# Mutating a minibinder against a Clostridiales phosphoesterase

The target is a phosphoesterase from a Clostridiales bacterium, or possibly one domain of it.

Target sequence: MRILLLSDSHGNTEHLMAIKKMLATQGGYDALLFAGDGHGDISRLNAACPVYEVRGNCDLFSRQPDEQLLQFEDVKLLLAHGHLLGVKRGLSKLALHAKAKGARAAVYGHNHRQEINLIAGVHCINPGALTSGEYTVLHVENASVRVEFFQL

The site lies mainly along two stretches of strand, around target residues 115–119 and 144–151.

Starting binder: QELLVFRGIRLDPLRDVRVVRTIRDSPDRRTVLYAVRDDDGTPYWLTVTVRRLPDGREARTAYFTERPN

Folding the sequences together gives this model.
Amino acid sequence: MRILLLSDSHGNTEHLMAIKKMLATQGGYDALLFAGDGHGDISRLNAACPVYEVRGNCDLFSRQPDEQLLQFEDVKLLLAHGHLLGVKRGLSKLALHAKAKGARAAVYGHNHRQEINLIAGVHCINPGALTSGEYTVLHVENASVRVEFFQL
Amino acid sequence: QELLVFRGIRLDPLRDVRVVRTIRDSPDRRTVLYAVRDDDGTPYWLTVTVRRLPDGREARTAYFTERPN
């Protein structure tokens, strides 16, 4: 499976349109995950795949959930912006929260930094900030997790 | 070594990070194999590949594989 991971677009129209063009020209992803602080931007993409979004700390009046627990093949994944789990102070709370829910992966935002960490057996993945031109592709094959980091 | 930089990628907080192998797969693709441990001491291989795409962008792949101690 190929899963597009975005976060923290903060209304950046140029980068949002670049993603829209990419979606139109490169074939489909199996899902799109948006880890918050989108200010409604995700609706502008017209993705042809299932879209999952969570509320970030800057998403005032959003009706999106604070987190979602998702299943992709043999991988259970927590999607959360991370602001409620203290991700600026470290990833242990995020990882333990995800582990308690049976997740092997946690996709988060907030920090505006592309990274992958392995904490308590949980792959903690930040796709970076779309406002900075960062996006990530998650590859899931059975129980295997692999990320591919991109810059626009 | 809580912070790793792979041409714009950061991997933190991995432990006992060392480079095992560096491979230049092609002029546009390089792979680095790391031996690492997670925060509870479980050992992994970390494979990082950097490749240049035809449009000039760079793609950076990372994944963990379990390894014996």
């Amino acid at each position: 499976m190929r899963i597009l991971l975005l976060s923290d677009s903060h209304g950046n129209t140029e980068h949002l349109m670049a993603i829209k063009k990419m979606l139109a020209t490169q074939g489909g992803y199996d899902a799109l995950l948006f880890a918050g602080d989108g200010h409604g931007d995700i609706s502008r993409l017209n993705a042809a795949c299932p879209v999952y979004e969570v509320r970030g700390n800057c998403d005032l009046f959003s009706r999106q959930p604070d987190e979602q627990l998702l299943q992709f093949e043999d991988v259970k994944l927590l999607l959360a912006h991370g602001h409620l789990l203290g991700v600026k102070r470290g990833l242990s709370k995020l990882a333990l929260h995800a582990k308690a829910k049976g997740a092997r992966a946690a996709v988060y935002g907030h920090n505006h930094r592309q990274e992958i960490n392995l904490i308590a057996g949980v792959h903690c993945i930040n796709p970076g900030a779309l406002t900075s031109g960062e996006y990530t592709v998650l590859h899931v094959e059975n129980a295997s997790v692999r990320v591919e980091f991109f810059q626009l | 070594q809580e912070l790793l930089v792979f041409r714009g990628i950061r991997l933190d907080p991995l432990r006992d990070v060392r480079v095992v192998r560096t491979i230049r797969d092609s002029p546009d693709r390089r792979t680095v194999l790391y031996a690492v441990r997670d925060d509870d001491g479980t050992p992994y291989w970390l494979t990082v590949t950097v490749r240049r795409l035809p449009d000039g962008r760079e793609a950076r792949t990372a994944y963990f594989t379990e390894r014996p101690n």

Structures and binding outcomes were all computed rather than measured. Each step mutated the template, meaning the best design so far. The binder has 69 residues, so higher residue numbers always belong to the target.

## Step 1: G to N at position 8, R to N at position 10

In a binder loop, G8 grazed target Q114, and R10 lay against the similarly charged R113. Grafting both mutations on improved the predicted grip, making this the template.

N8 hydrogen-bonded to Q114, paired backbones with I116 and touched F149, while N10 hydrogen-bonded to N117. New bonds and reduced repulsion could both have helped.

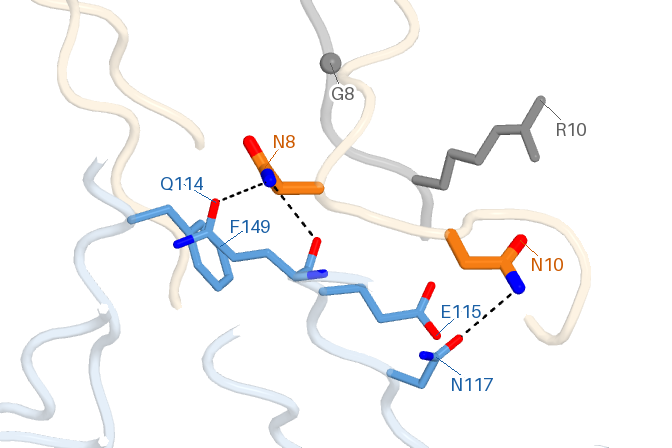
Both asparagines (orange) and the superimposed old residues (gray) at positions 8 and 10, with target Q114, E115, N117 and F149 (blue). Throughout, dashed lines are the polar contacts of just the one model drawn; the text goes by what most predictions agree on, which may be fewer bonds.

## Step 2: N to R at position 8, Y to E at position 63

Binder N8 bonded to target Q114 and I116, and Y63, on strand 4, rested against R146. In simulations, the variant was predicted to bind less favorably than the template.

It could not be placed reliably. Losing either the short amide or the aromatic ring may have hurt.

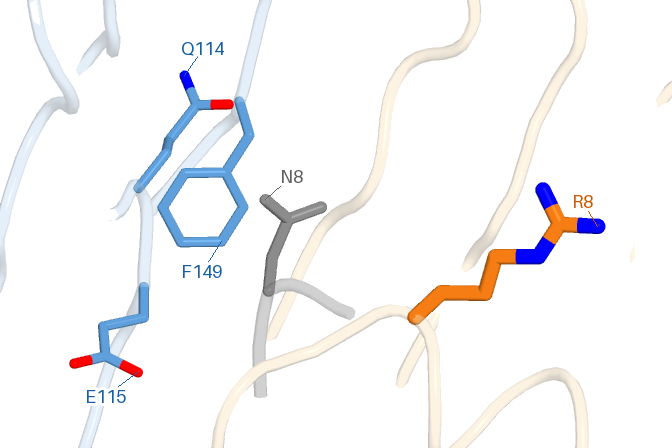
N to R at position 8, overlaid on the earlier pose, with target Q114, E115 and F149.

## Step 3: D to E at position 40, A to G at position 62

Loop residue D40 formed a salt bridge with target K99, and A62 paired backbones with V147. Relative to the template, the predicted interaction was weaker.

The pose was uncertain. Glycine may have loosened strand 4, or the longer acid may have fitted poorly.

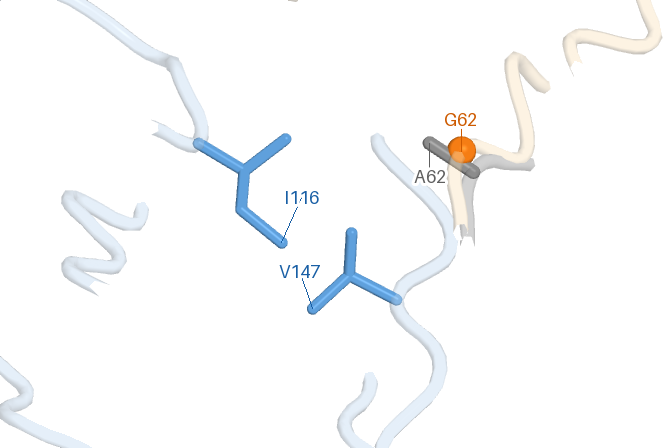
A to G at position 62, with target I116 and V147.

## Step 4: R to F at position 60, F to Y at position 64

On strand 4, R60 paired backbones with target F149, and F64 sat against I116 and L118. For this pair, predicted binding was lower.

F60 kept the pairing and added packing against F149, while Y64 also reached H123. Binder D39 lost touch with I119, but the contacts did not clearly explain the decline.

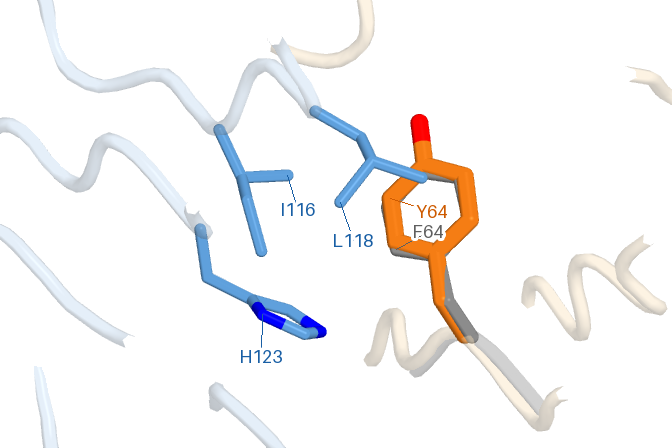
F to Y at position 64, with target I116, L118 and H123.

## Step 5: L to A at position 14, A to S at position 62

Loop residue L14 brushed target L118, and A62 bonded to the V147 backbone. The mutations appeared to leave predicted affinity far lower.

No dependable pose emerged. Both changes reduced hydrophobic character, which may matter beside the target's nonpolar side chains.

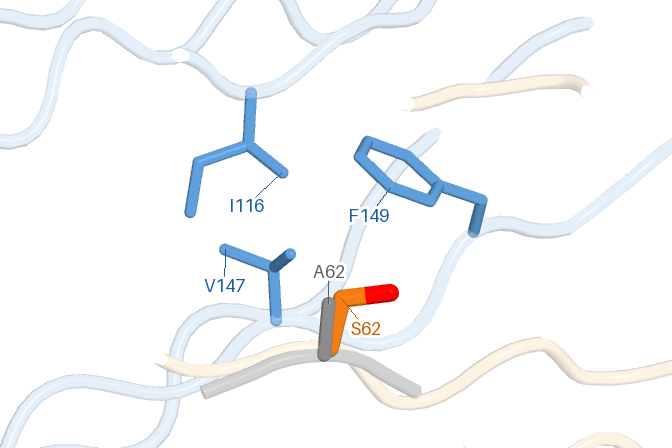
A to S at position 62, with target I116, V147 and F149.

## Step 6: A to E at position 62

Binder A62 sat within the strand pairing, opposite target V147. This mutation alone was predicted to yield a much looser binder.

The pose was unreliable, but a long, charged side chain probably suited these hydrophobic surroundings poorly.

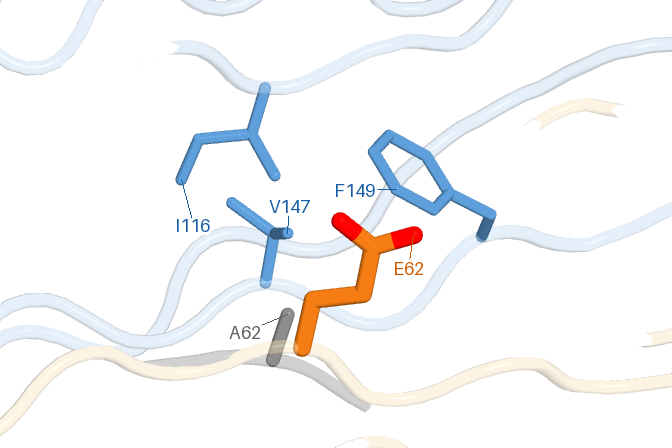
A to E at position 62, with target I116, V147 and F149.

## Step 7: L to A at position 14

Binder L14 made only light contact with target L118. Grafting alanine onto the template loosened its predicted grip.

Placement was uncertain, though leucine may have supported the loop. The drop was smaller than in step 5, suggesting that S62 had added harm there.

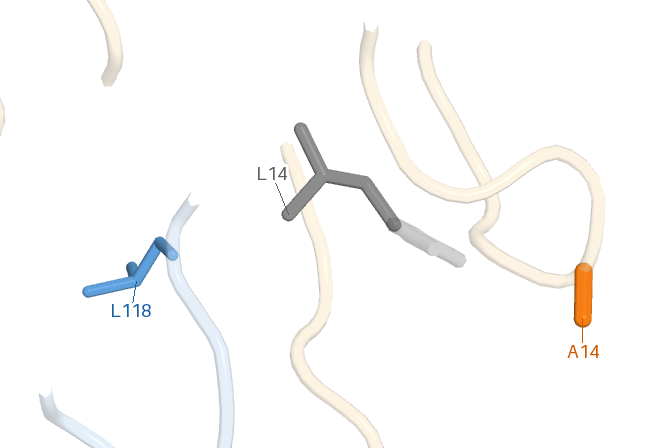
L to A at position 14, overlaid on the earlier pose, with target L118.

## Step 8: D to M at position 38, L to A at position 53

D38, on strand 2, lay against target L118, while L53, on strand 3, met F150. In simulations, the variant was predicted to bind far less favorably.

No trustworthy pose resulted. Losing either aspartate's polarity or leucine's bulk could have been responsible.

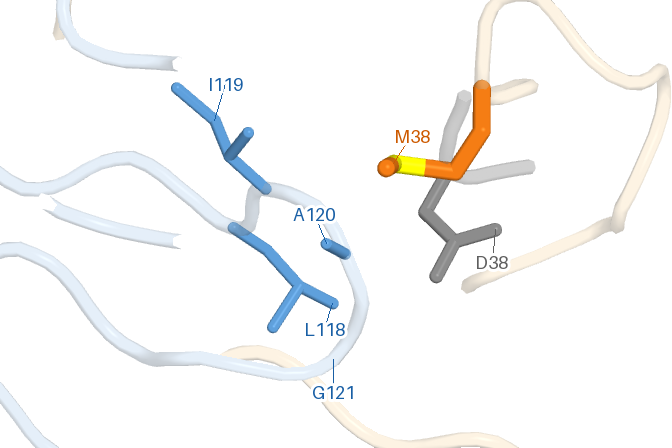
D to M at position 38, with target L118, I119, A120 and G121.

## Step 9: D to K at position 40, R to V at position 51

Binder D40 and R51 formed salt bridges with target K99 and E148, respectively. Relative to the template, the modelled interaction was weaker.

K40 settled against A120, and V51 had no lasting contact. Losing both charge pairs was the likely cause, though their shares were unknown.

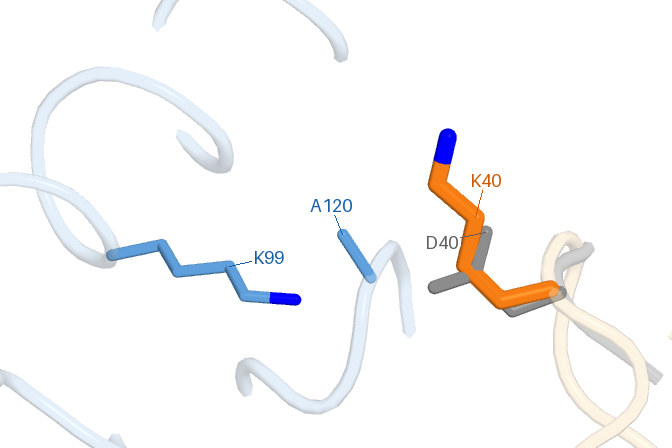
D to K at position 40, with target K99 and A120.

## Step 10: R to F at position 60, F to H at position 64

Binder R60 bonded to the target F149 backbone, and F64 covered I116 and L118. For this combination, computed binding was far lower.

The pose was unresolved. Step 4 also carried F60 and lost less, so the smaller, more polar histidine probably served this patch worse than tyrosine.

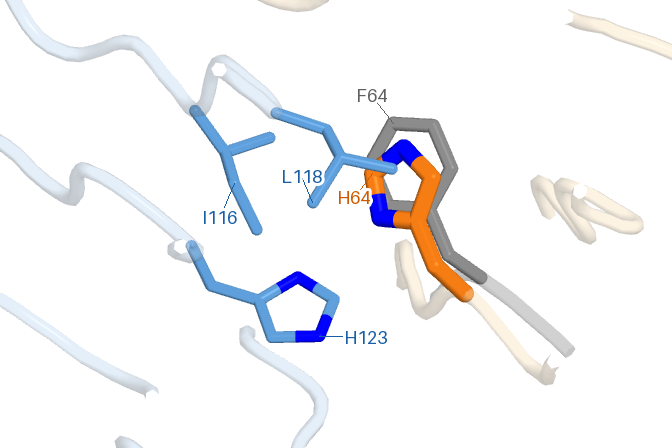
F to H at position 64, with target I116, L118 and H123.

## Step 11: F to Y at position 64

Binder F64 rested against target I116 and L118. This single mutation appeared to leave predicted affinity much higher, and it entered the template.

Y64 kept both contacts and reached H123, while binder I9 gained I116 and F149, and P13 gained N117. Tyrosine plausibly preserved the aromatic packing while offering a polar tip. This also implicated F60 in step 4's decline.

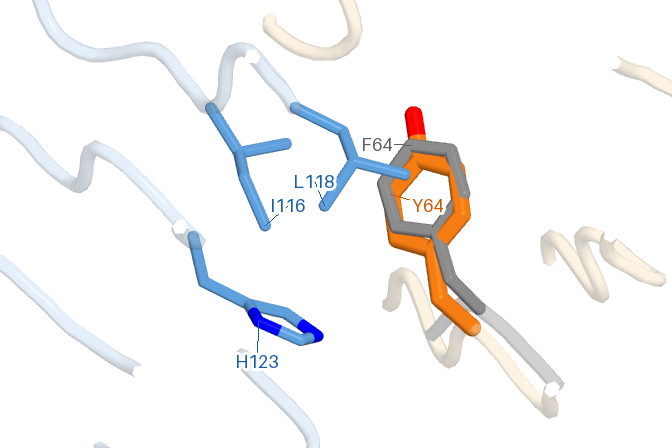
F to Y at position 64, with target I116, L118 and H123.

## Step 12: R to K at position 7, T to S at position 61

Loop residue R7 formed a salt bridge with target E134, and T61, on strand 4, touched E148. Together, the mutations yielded a tighter predicted binder, which became the template.

K7 made no persistent contact, and S61 stayed against E148. The contacts did not explain the gain, and neither mutation was tested alone.

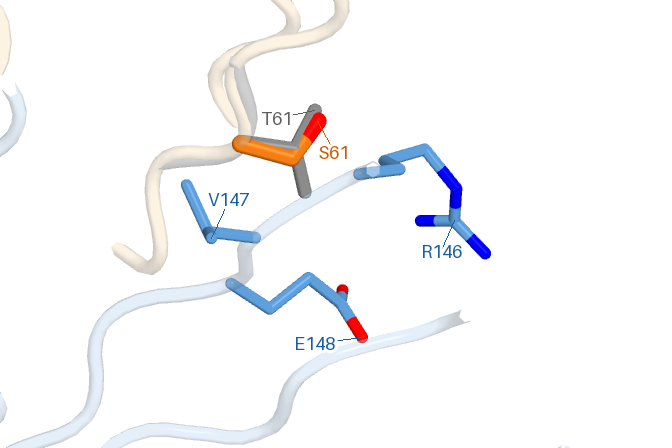
T to S at position 61, with target R146, V147 and E148.

## Step 13: N to E at position 8, S to G at position 61

Binder N8 bonded to target Q114 and I116 and touched F149, while S61 met E148. Grafting this pair on greatly loosened the predicted grip.

Both new residues only skimmed the target, and binder N10 traded its bonds with I116 and N117 for one with E115. The loop seemingly slipped, though glycine may also have destabilized strand 4.

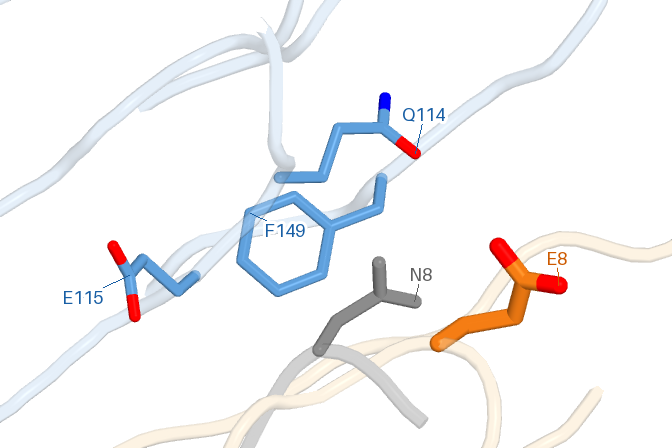
N to E at position 8, with target Q114, E115 and F149.

## Step 14: E to L at position 58

E58, on strand 4, had no consistent target contact. In simulations, the variant's computed binding was far less favorable than the template's.

L58 grazed target F149, while binder N8 lost its backbone-directed bonds to Q114 and I116, and I9 left F149. The damage was probably indirect, through a displaced loop.

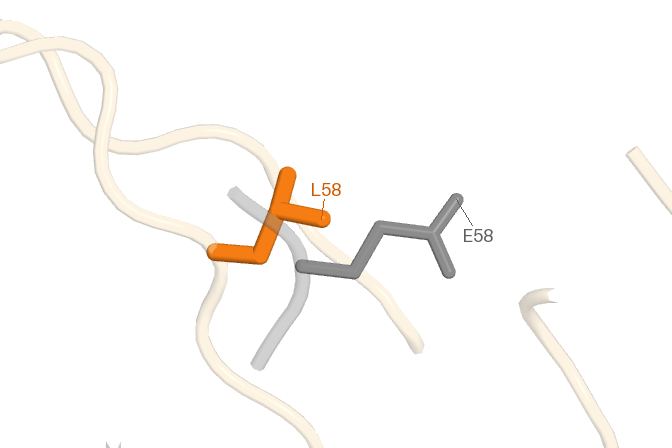
E to L at position 58, with no target residue close enough to draw.

## Step 15: D to E at position 39, S to D at position 61

Loop residue D39 touched target I119 and bonded to the A120 backbone, while S61 lay against E148. Relative to the template, the predicted interaction was much weaker.

E39 lost those contacts. D61 gained a salt bridge with R146 but sat beside the negative E148. Repulsion and the lost loop anchor may both have contributed.

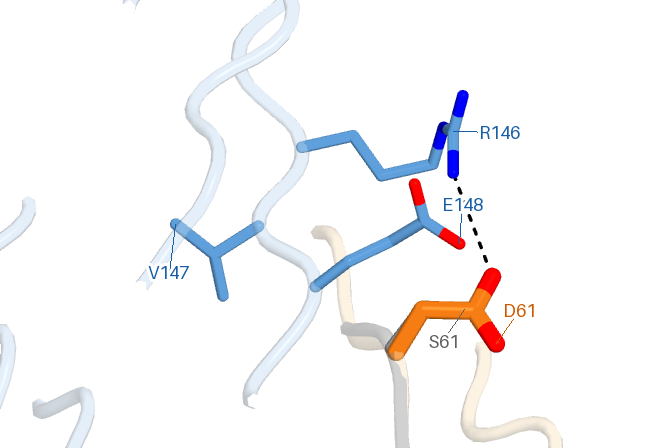
S to D at position 61, with target R146, V147 and E148.

## Step 16: L to D at position 4, R to N at position 57

Loop residue L4 made no regular target contact, and R57, on strand 4, bonded to the Q151 and L152 backbones. For this variant, predicted binding was lower.

D4 stayed clear of the target, and N57 reached only Q151. Binder P13 and Y64 also lost packing, hinting at a wider shift.

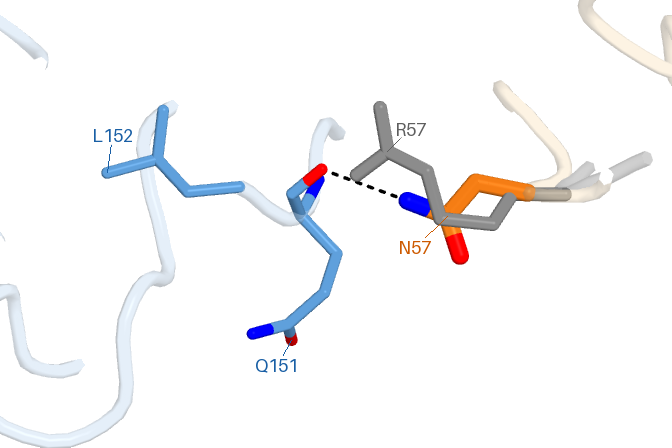
R to N at position 57, with target Q151 and L152.

## Step 17: D to E at position 38, R to N at position 57

Binder D38 touched target L118 and bonded to the G121 backbone, while R57 held Q151 and L152. Predicted affinity seemed to stay about where it was, so the template remained.

E38 added a bond to A120 as binder D39 lost its own, and N57 made only glancing contact. Gains and losses may have cancelled.

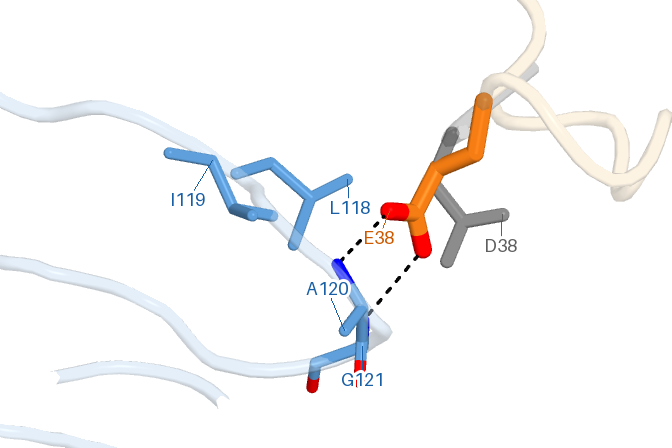
D to E at position 38, with target L118, I119, A120 and G121.

## Step 18: R to Q at position 24

R24, on strand 1, did not engage the target. The mutation was predicted to yield a roughly equivalent binder and was not kept.

Q24 also stayed out of the interface, which probably explained the tolerance.

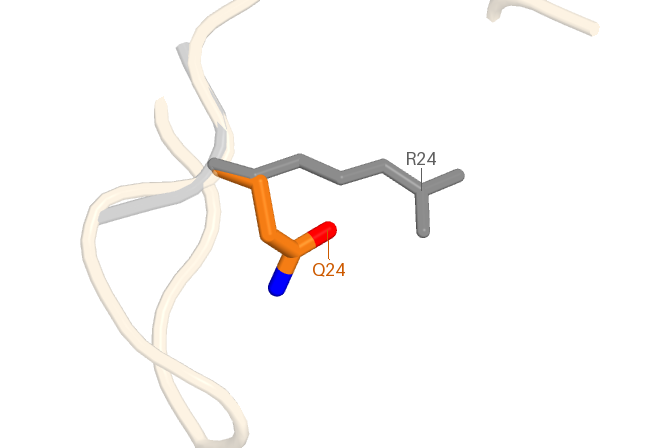
R to Q at position 24, with no target residue close enough to draw.

## What this target wants from a binder

The best design came from step 12 and carried K7, N8, N10, S61 and Y64. Its interface was confidently modelled, with predicted binding far better than at the start.

Final binder: QELLVFKNINLDPLRDVRVVRTIRDSPDRRTVLYAVRDDDGTPYWLTVTVRRLPDGREARSAYYTERPN

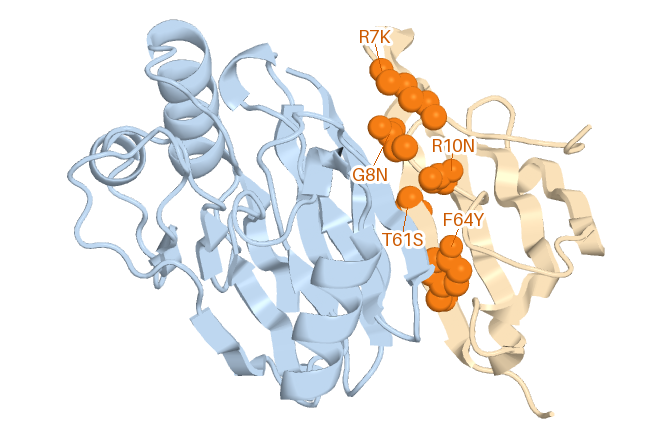
The final complex, with the target pale blue, the binder pale orange and mutated side chains as orange spheres.

The predictions favored backbone pairing along both target stretches: binder positions 8 and 10 with I116, and 60 and 62 with F149 and V147. Neutral asparagines suited the loop, serine suited 61, and alanine outperformed every variant that replaced it at 62.

Around target I116 and L118, they favored leucine at 14 and tyrosine at 64, although the tyrosine's H123 contact did not persist in the final model. The best design also kept aspartates at 38 and 39 for backbone bonds, and D40 and R51 for salt bridges.

The models argued against charge at 62, leucine at 58 and phenylalanine at 60. From paired mutations only, they also discouraged charge at 8, glycine or aspartate at 61, and histidine at 64.